# Side-chain requirements of a minibinder against the phosphocarrier protein NPr

The surface that the binder covers on the bacterial phosphocarrier protein NPr is largely helical, with nonpolar side chains lying beside charged and polar ones. The binder is a 64-residue miniprotein that meets this surface with its second and third helices and neighbouring loops. All structures and binding outcomes described here are computed predictions, and none is an experimental measurement.

Target sequence: MQRRTVQVTNRLGLHARAAAKLVQVANRFQSAITLARSDTGQTADAKSILGVLLLAASAGTHLDVTTSGEDEMEAIEAICRLIESKFGEEEGRPGS

Starting binder sequence: GPKVSRKELEAMTPEEAAKEFMEYLRENDGDDDSPEGKMYDVVMDKQVAKKAAAVRAGKVPLNQ

Co-folded model of the target and the binder:
């Protein structure tokens, strides 16, 4: 079992597109992956798009990520990296 | 892709509607201002609210 706390820092938080990316990443792993809001304790299965959306995690929210299974170390690193990279959104815009 | 009507989305289970939403977003990356994007936002809000109310009333896990 792996556990790590990460902060949602993208402006829109776990909005629809971010949630979809998180679910897609989570589904690559065999481990069970649970997200919990640190402030309320509300939990969601990271492989459930509805569960992730229902967390309503806004910018500034701390999430406790728990992974358990064969690939739990890879899973927690991938999920935490996605959140820390603002769900793959680049801040700099390429020239048009 | 084929368009799903608002009535069809509303008739789906929350899980089915969420799947359609993910496919729509994949196909239409970043355009939430369109009439279709706004329709999905309204329906998904209703579907998420229905699921949340059922979970609250039954005190069951979200996915189970």
């Amino acid at each position: 079992m792996q556990r790590r706390t990460v902060q949602v820092t993208n402006r829109l938080g776990l909005h629809a597109r971010a949630a979809a990316k998180l679910v897609q990443v989570a589904n690559r792993f065999q481990s069970a992956i649970t997200l919990a809001r640190s402030d309320t304790g509300q939990t969601a299965d990271a492989k459930s798009i509805l569960g992730v959306l229902l967390l309503a995690a806004s910018a500034g929210t701390h999430l406790d990520v728990t992974t358990s299974g064969e690939d739990e170390m890879e899973a927690i690193e991938a999920i935490c990296r996605l959140i820390e990279s603002k769900f793959g959104e680049e801040e700099g815009r390429p020239g048009s | 892709g084929p368009k799903v009507s608002r009535k069809e989305l509303e008739a789906m289970t929350p899980e089915e509607a969420a799947k359609e939403f993910m496919e729509y977003l994949r196909e239409n990356d970043g355009d939430d201002d369109s009439p279709e994007g706004k329709m999905y936002d309204v329906v998904m809000d209703k579907q998420v609210a229905k699921k949340a109310a059922a979970v609250r009333a039954g005190k069951v896990p979200l996915n189970q």

Each design makes one change to the running best, initially the starting binder, and is compared with it.

## The loops and the second helix

The first design, Asp29Trp, replaces a binder loop aspartate that forms a salt bridge with the target's Arg17. Predicted binding is essentially unchanged. The tryptophan only grazes the target's Gln24, while the backbone of binder Asp32 gains a hydrogen bond to Arg17, which may offset the lost charge pair. Asp29 stays.

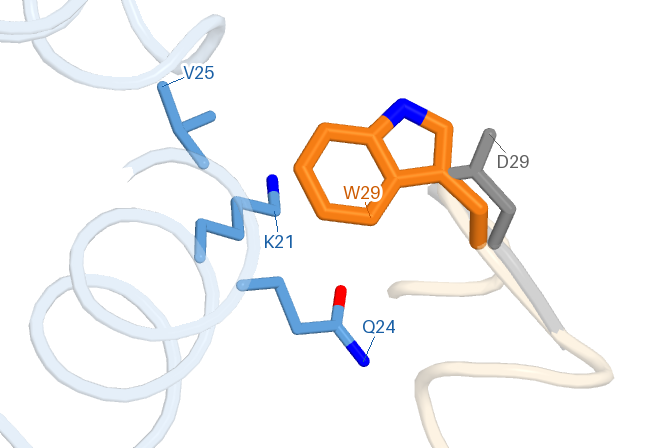
Asp29Trp near target Lys21, Gln24 and Val25, with the old binder laid onto the new pose, the old side chain in gray, the new in orange and target residues in blue. In every panel, a dashed line is a polar contact in that particular model; the text follows the consensus of the predictions, so the two can differ.

Asn63Tyr alters the binder's C-terminal loop, where the asparagine lightly brushes the target's Asp45. The design is neither a better nor a poorer predicted binder and is set aside. Tyrosine finds no lasting partner on the target, so its ring probably adds little buried surface.

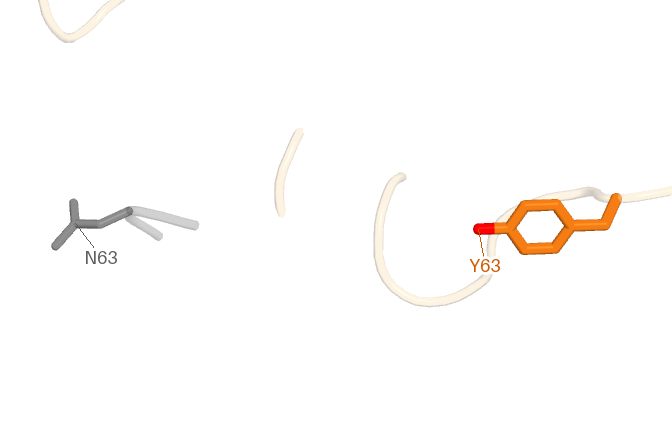
Asn63Tyr in overlay, with no target residue close enough to be drawn.

In the second helix, Pro14Leu replaces a proline resting against the target's Leu50. Predicted binding holds level, and proline is retained. The leucine reaches both Leu50 and Leu54 of NPr, the pose shifts, and binder Asp41 gains a hydrogen bond to the target's His15. The contacts do not explain why these additions bring no benefit.

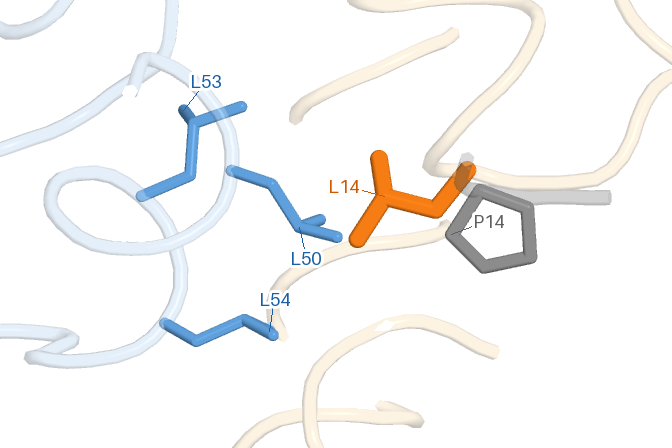
Pro14Leu in overlay, beside target Leu50, Leu53 and Leu54.

Asn63Gly removes the loop side chain that skims the target's Asp45. This has no appreciable effect on predicted binding and is not kept. Glycine, like tyrosine, makes no consistent contact, suggesting that position 63 lies outside the working interface.

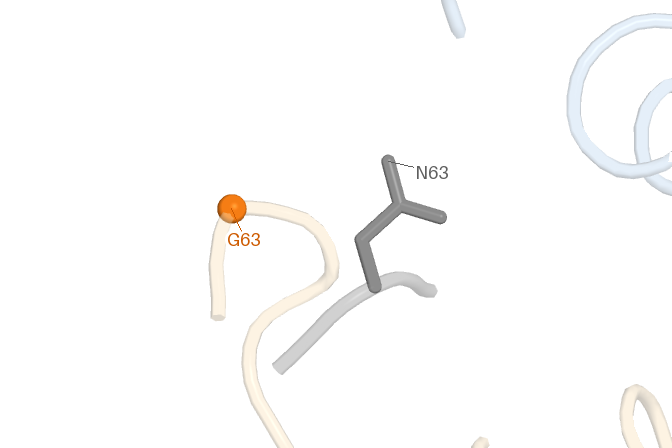
Asn63Gly in overlay, with no target residue near enough to appear.

Met22Trp enlarges a second-helix residue that lies against the target's Ala20 and Ile49. The design is predicted to bind about as well as the running best, which keeps its methionine. Tryptophan settles instead against Val23, Gln24 and Asn27 of NPr, apparently trading one patch for another of similar value.

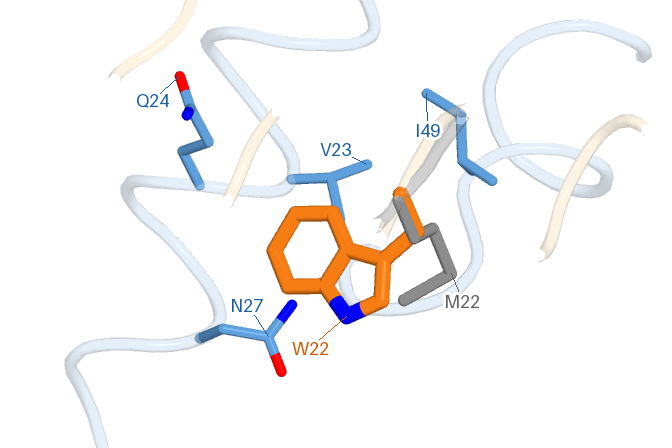
Met22Trp in overlay, among target Val23, Gln24, Asn27 and Ile49.

Pro14Val puts a branched side chain in place of the proline on the target's Leu50. Predicted binding stays much the same, and the change is dropped. Valine keeps that contact, and in a shifted pose binder Asp41 hydrogen-bonds to the backbone of target Arg17, while binder Met44 and Asp45 meet target Ala16 and His15, respectively. Proline, leucine and valine all seem to cover Leu50 adequately.

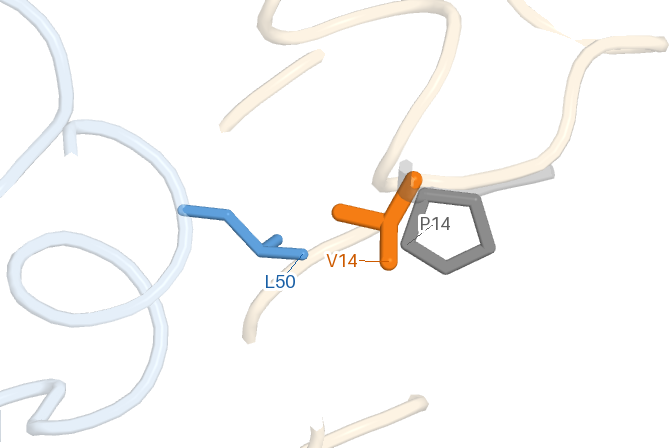
Pro14Val in overlay, against target Leu50.

## Around the target's arginine and leucine patch

Asp32Leu exchanges a loop aspartate, salt-bridged to the target's Arg17, for a nonpolar residue. The change is predicted to strengthen binding, and this design becomes the running best. Leucine lies against Arg17 and binder Asp33 takes over the salt bridge, although binder Leu62 loses contact with target Leu54. Arginine has a hydrocarbon stem as well as a charged tip, and the loop now plausibly complements both.

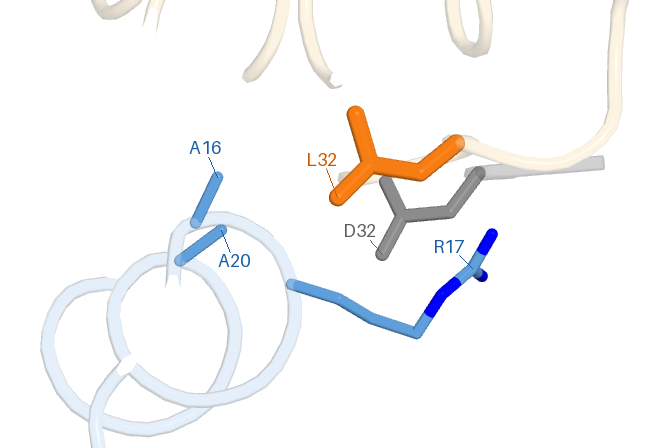
Asp32Leu in overlay, with target Ala16, Arg17 and Ala20.

In the third helix, Val48Ala trims a side chain that now sits against the target's Leu53. The result is a better predicted binder, and the change is carried forward. Alanine touches the same leucine, so the contacts alone do not explain the gain. Its methyl group may fit a tight space more easily, and alanine generally suits a helix better than valine does.

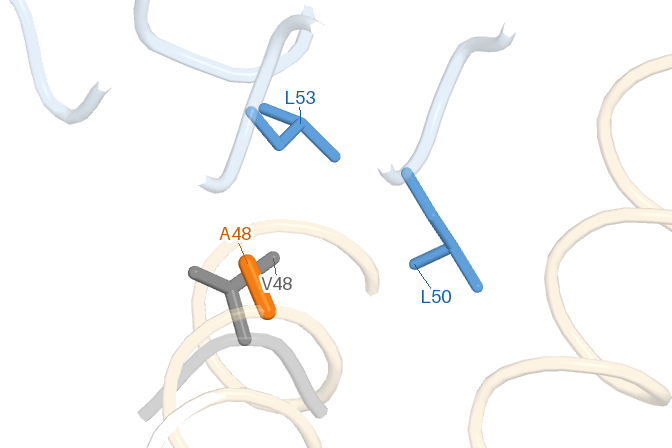
Val48Ala beside target Leu50 and Leu53.

Leu25Glu puts a charge into the second helix, where leucine covers the target's Ala20. This design is a far poorer predicted binder and is discarded. Glutamate still meets Ala20, binder Phe21 gains contact with target Ala16, and the backbone of binder Gly30 hydrogen-bonds to target Arg17, but Asp33 loses its salt bridge. That loss and the cost of partly burying a carboxylate are the likely causes.

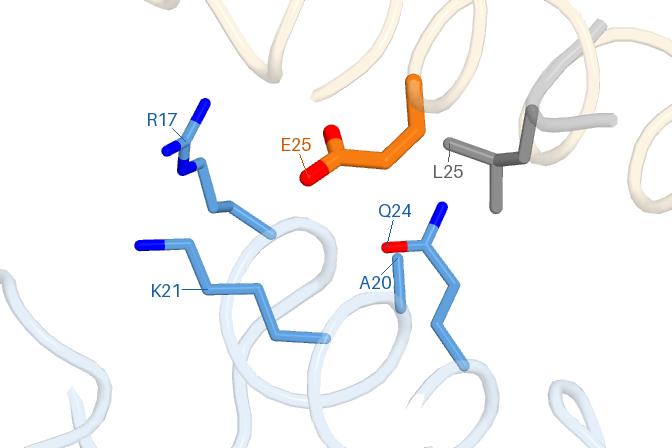
Leu25Glu with target Arg17, Ala20, Lys21 and Gln24.

Leu32Asn substitutes a polar residue of similar size for the leucine, which leans on the target's Arg17 and hydrogen-bonds to it through the binder backbone. Binding is predicted to weaken, so leucine remains. Asparagine makes only glancing contact with target Arg17 and Ala20. Since leucine outperforms both aspartate and asparagine, nonpolar surface appears to matter here, beyond simply removing a charge.

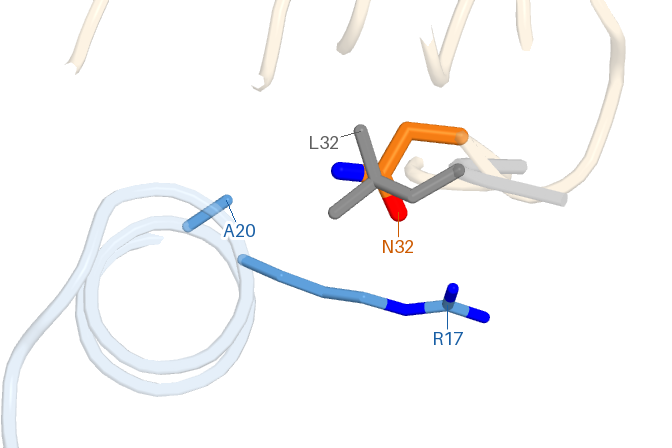
Leu32Asn near target Arg17 and Ala20.

Ala48Trp places an indole ring where a methyl group meets the target's Leu53. The change is predicted to weaken binding greatly and is rejected. Tryptophan contacts Leu53 and hydrogen-bonds to its backbone, but binder Pro14 parts from target Leu50, and binder Met44 from Leu53. The preference for alanine over both valine and tryptophan suggests that bulk here props the surfaces apart.

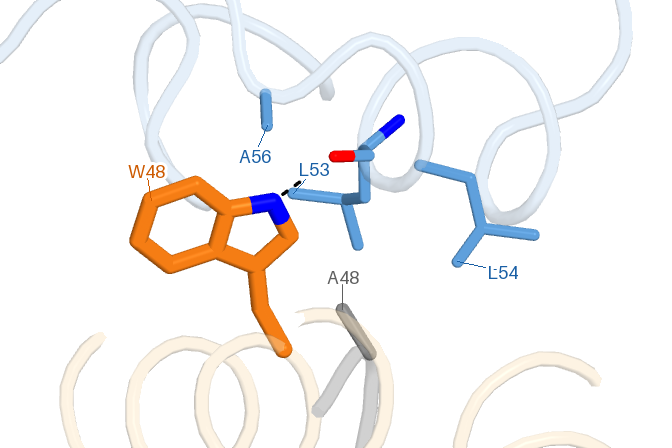
Ala48Trp with target Leu53, Leu54 and Ala56.

Asp33Gln neutralizes the loop residue that holds the salt bridge to the target's Arg17. A poorer predicted binder results, and Asp33 is kept. Glutamine scarcely reaches the arginine, presumably because a neutral amide cannot reproduce the attraction between opposite charges.

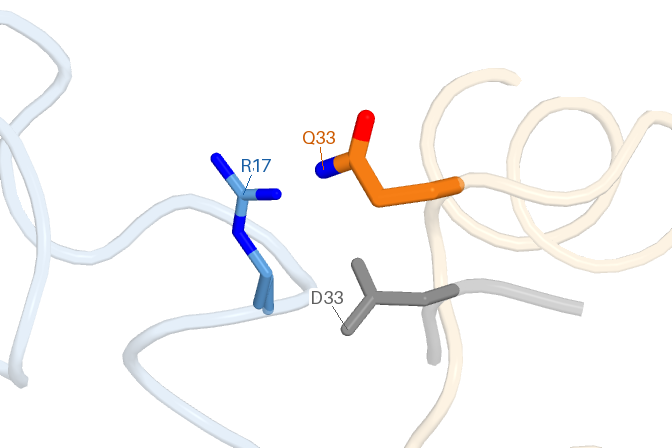
Asp33Gln beside target Arg17.

## The third helix and the preceding loop

Ala52Leu lengthens a third-helix residue that only just reaches the target's Leu54. Predicted binding strengthens, making this design the running best. The new leucine rests properly against Leu54, probably burying nonpolar surface that alanine leaves exposed.

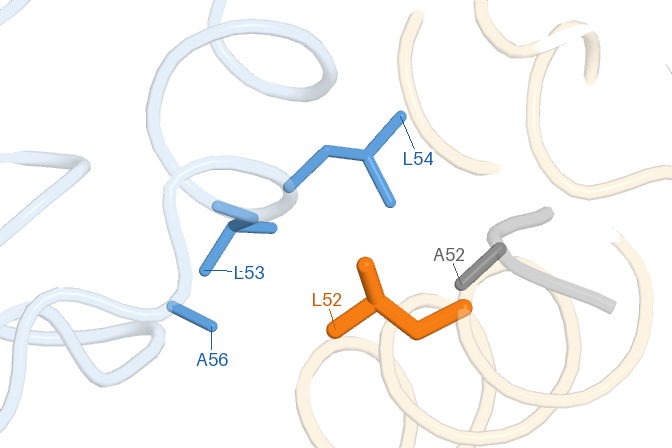
Ala52Leu with target Leu53, Leu54 and Ala56.

Earlier in the same helix, Asp41Gln replaces an aspartate in marginal contact with the target's His15, Ala16 and Arg17. The design is a better predicted binder and takes over as the running best. Glutamine fits against Ala16 and Arg17, and binder Leu32 extends its contacts to target Ala20 and Lys21, while binder Leu25 leaves Ala20. The longer, neutral side chain may let this region seat more closely.

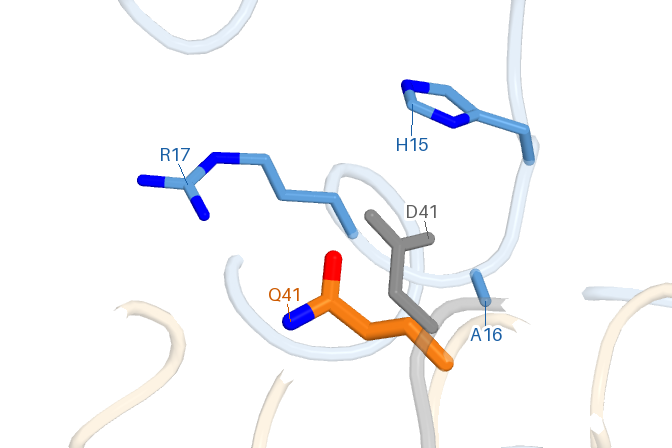
Asp41Gln beside target His15, Ala16 and Arg17.

Gly30Tyr adds a ring at a loop position that grazes the target's Gln24. Predicted binding is about the same, so glycine stays. Tyrosine lies along Gln24 and hydrogen-bonds to target Asn27, and binder Leu25 regains target Ala20. Losing glycine's backbone freedom may cancel the value of these contacts.

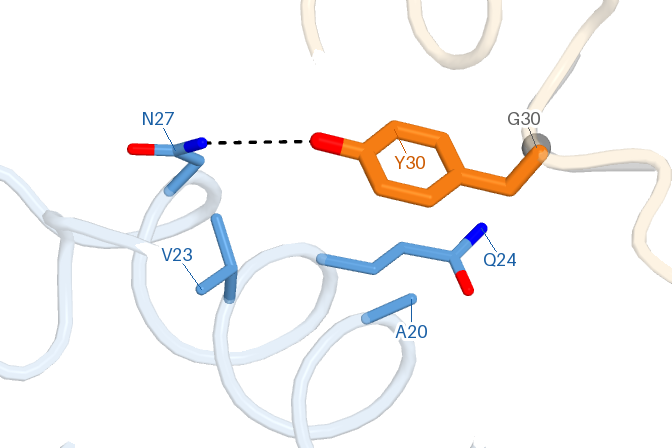
Gly30Tyr with target Ala20, Val23, Gln24 and Asn27.

## Nonpolar contacts of the helices and tail

Leu52Val shortens the third-helix side chain resting on the target's Leu54. The design is a comparable predicted binder, and the running best keeps leucine. Valine preserves the Leu54 contact and adds target Ala56, so either medium-sized aliphatic residue seems sufficient.

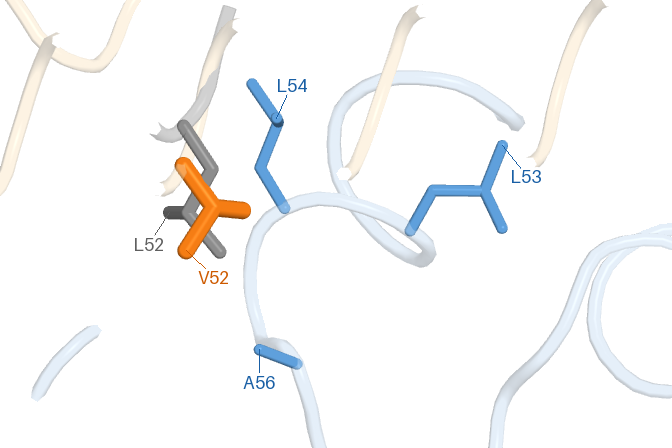
Leu52Val near target Leu53, Leu54 and Ala56.

Leu52Phe replaces the same leucine, the partner of target Leu54, with an aromatic residue. This is predicted to weaken binding and is not adopted. Phenylalanine lies against target Ala56 instead. Across alanine, valine, leucine and phenylalanine, the two favored residues are those that engage Leu54, which suggests that this contact matters more than size alone.

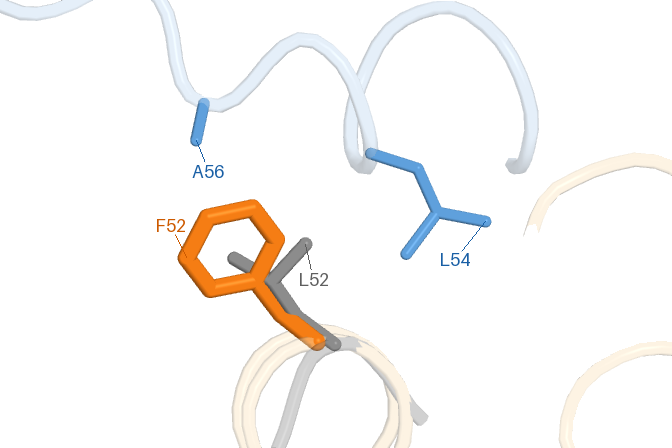
Leu52Phe with target Leu54 and Ala56.

Phe21Pro removes a second-helix ring that spans the target's Ala20 and Ile49. Predicted binding weakens sharply, and phenylalanine is retained. Proline has no stable contact with NPr, although binder Leu25 picks up target Ala20 and binder Met44 picks up target Ile49 and Leu50. Proline may both leave a nonpolar gap and distort the helix, and this design cannot separate the two effects.

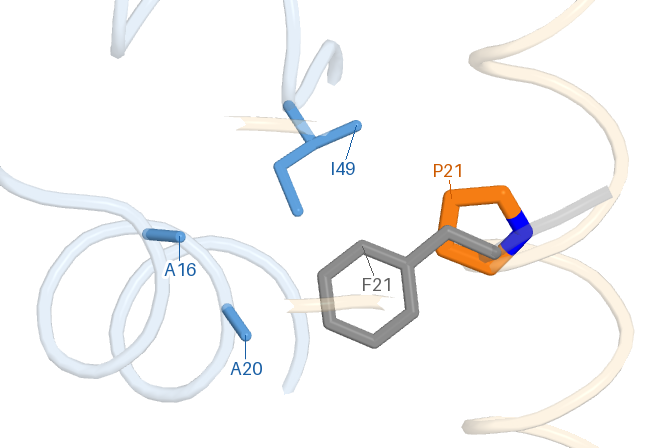
Phe21Pro with target Ala16, Ala20 and Ile49.

Leu62Met changes a residue of the C-terminal loop that contacts the target's Gln42 and Leu54. No clear difference in predicted binding follows, and leucine stays. Methionine keeps Leu54 but loses Gln42, implying that the latter contact contributes little.

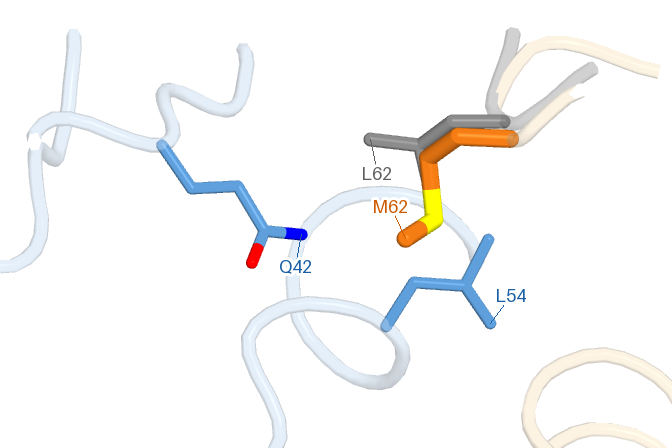
Leu62Met beside target Gln42 and Leu54.

## The interface as a whole

The best design of the series combines Asp32Leu, Asp41Gln, Val48Ala and Ala52Leu. It is a far better predicted binder than the starting design, and its interface is modelled with confidence.

Its sequence is: GPKVSRKELEAMTPEEAAKEFMEYLRENDGDLDSPEGKMYQVVMDKQAAKKLAAVRAGKVPLNQ

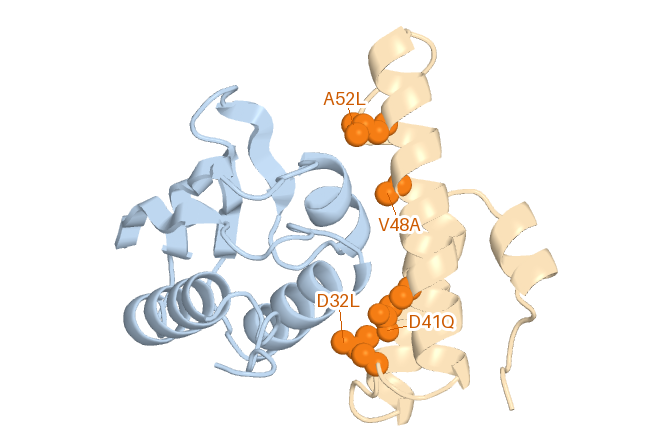
The whole final complex, with the target in pale blue, the binder in pale orange and the side chains that differ from the start as orange spheres.

Around the target's Arg17, the predictions favor a negative charge supported by close packing. Binder Asp33 supplies the salt bridge, the nonpolar Leu32 covers target Arg17, Ala20 and Lys21, and the neutral Gln41 lies against target Ala16 and Arg17. Binder Asp45 adds a hydrogen bond to the backbone of Ala16, though no design tests it.

On the target's nonpolar surface, the predictions favor side chains sized to their sites: phenylalanine at binder position 21 against Ala20 and Ile49, a small alanine at 48 against Leu53, and leucine or valine at 52 against Leu54. Binder positions 14, 22, 29, 30, 62 and 63 tolerate the changes tried without benefiting, even when contacts are added.

The choices to avoid, by the same predictions, are proline at 21, glutamate in place of leucine at 25, a short polar residue at 32, loss of the charge at 33, bulk at 48 and phenylalanine at 52.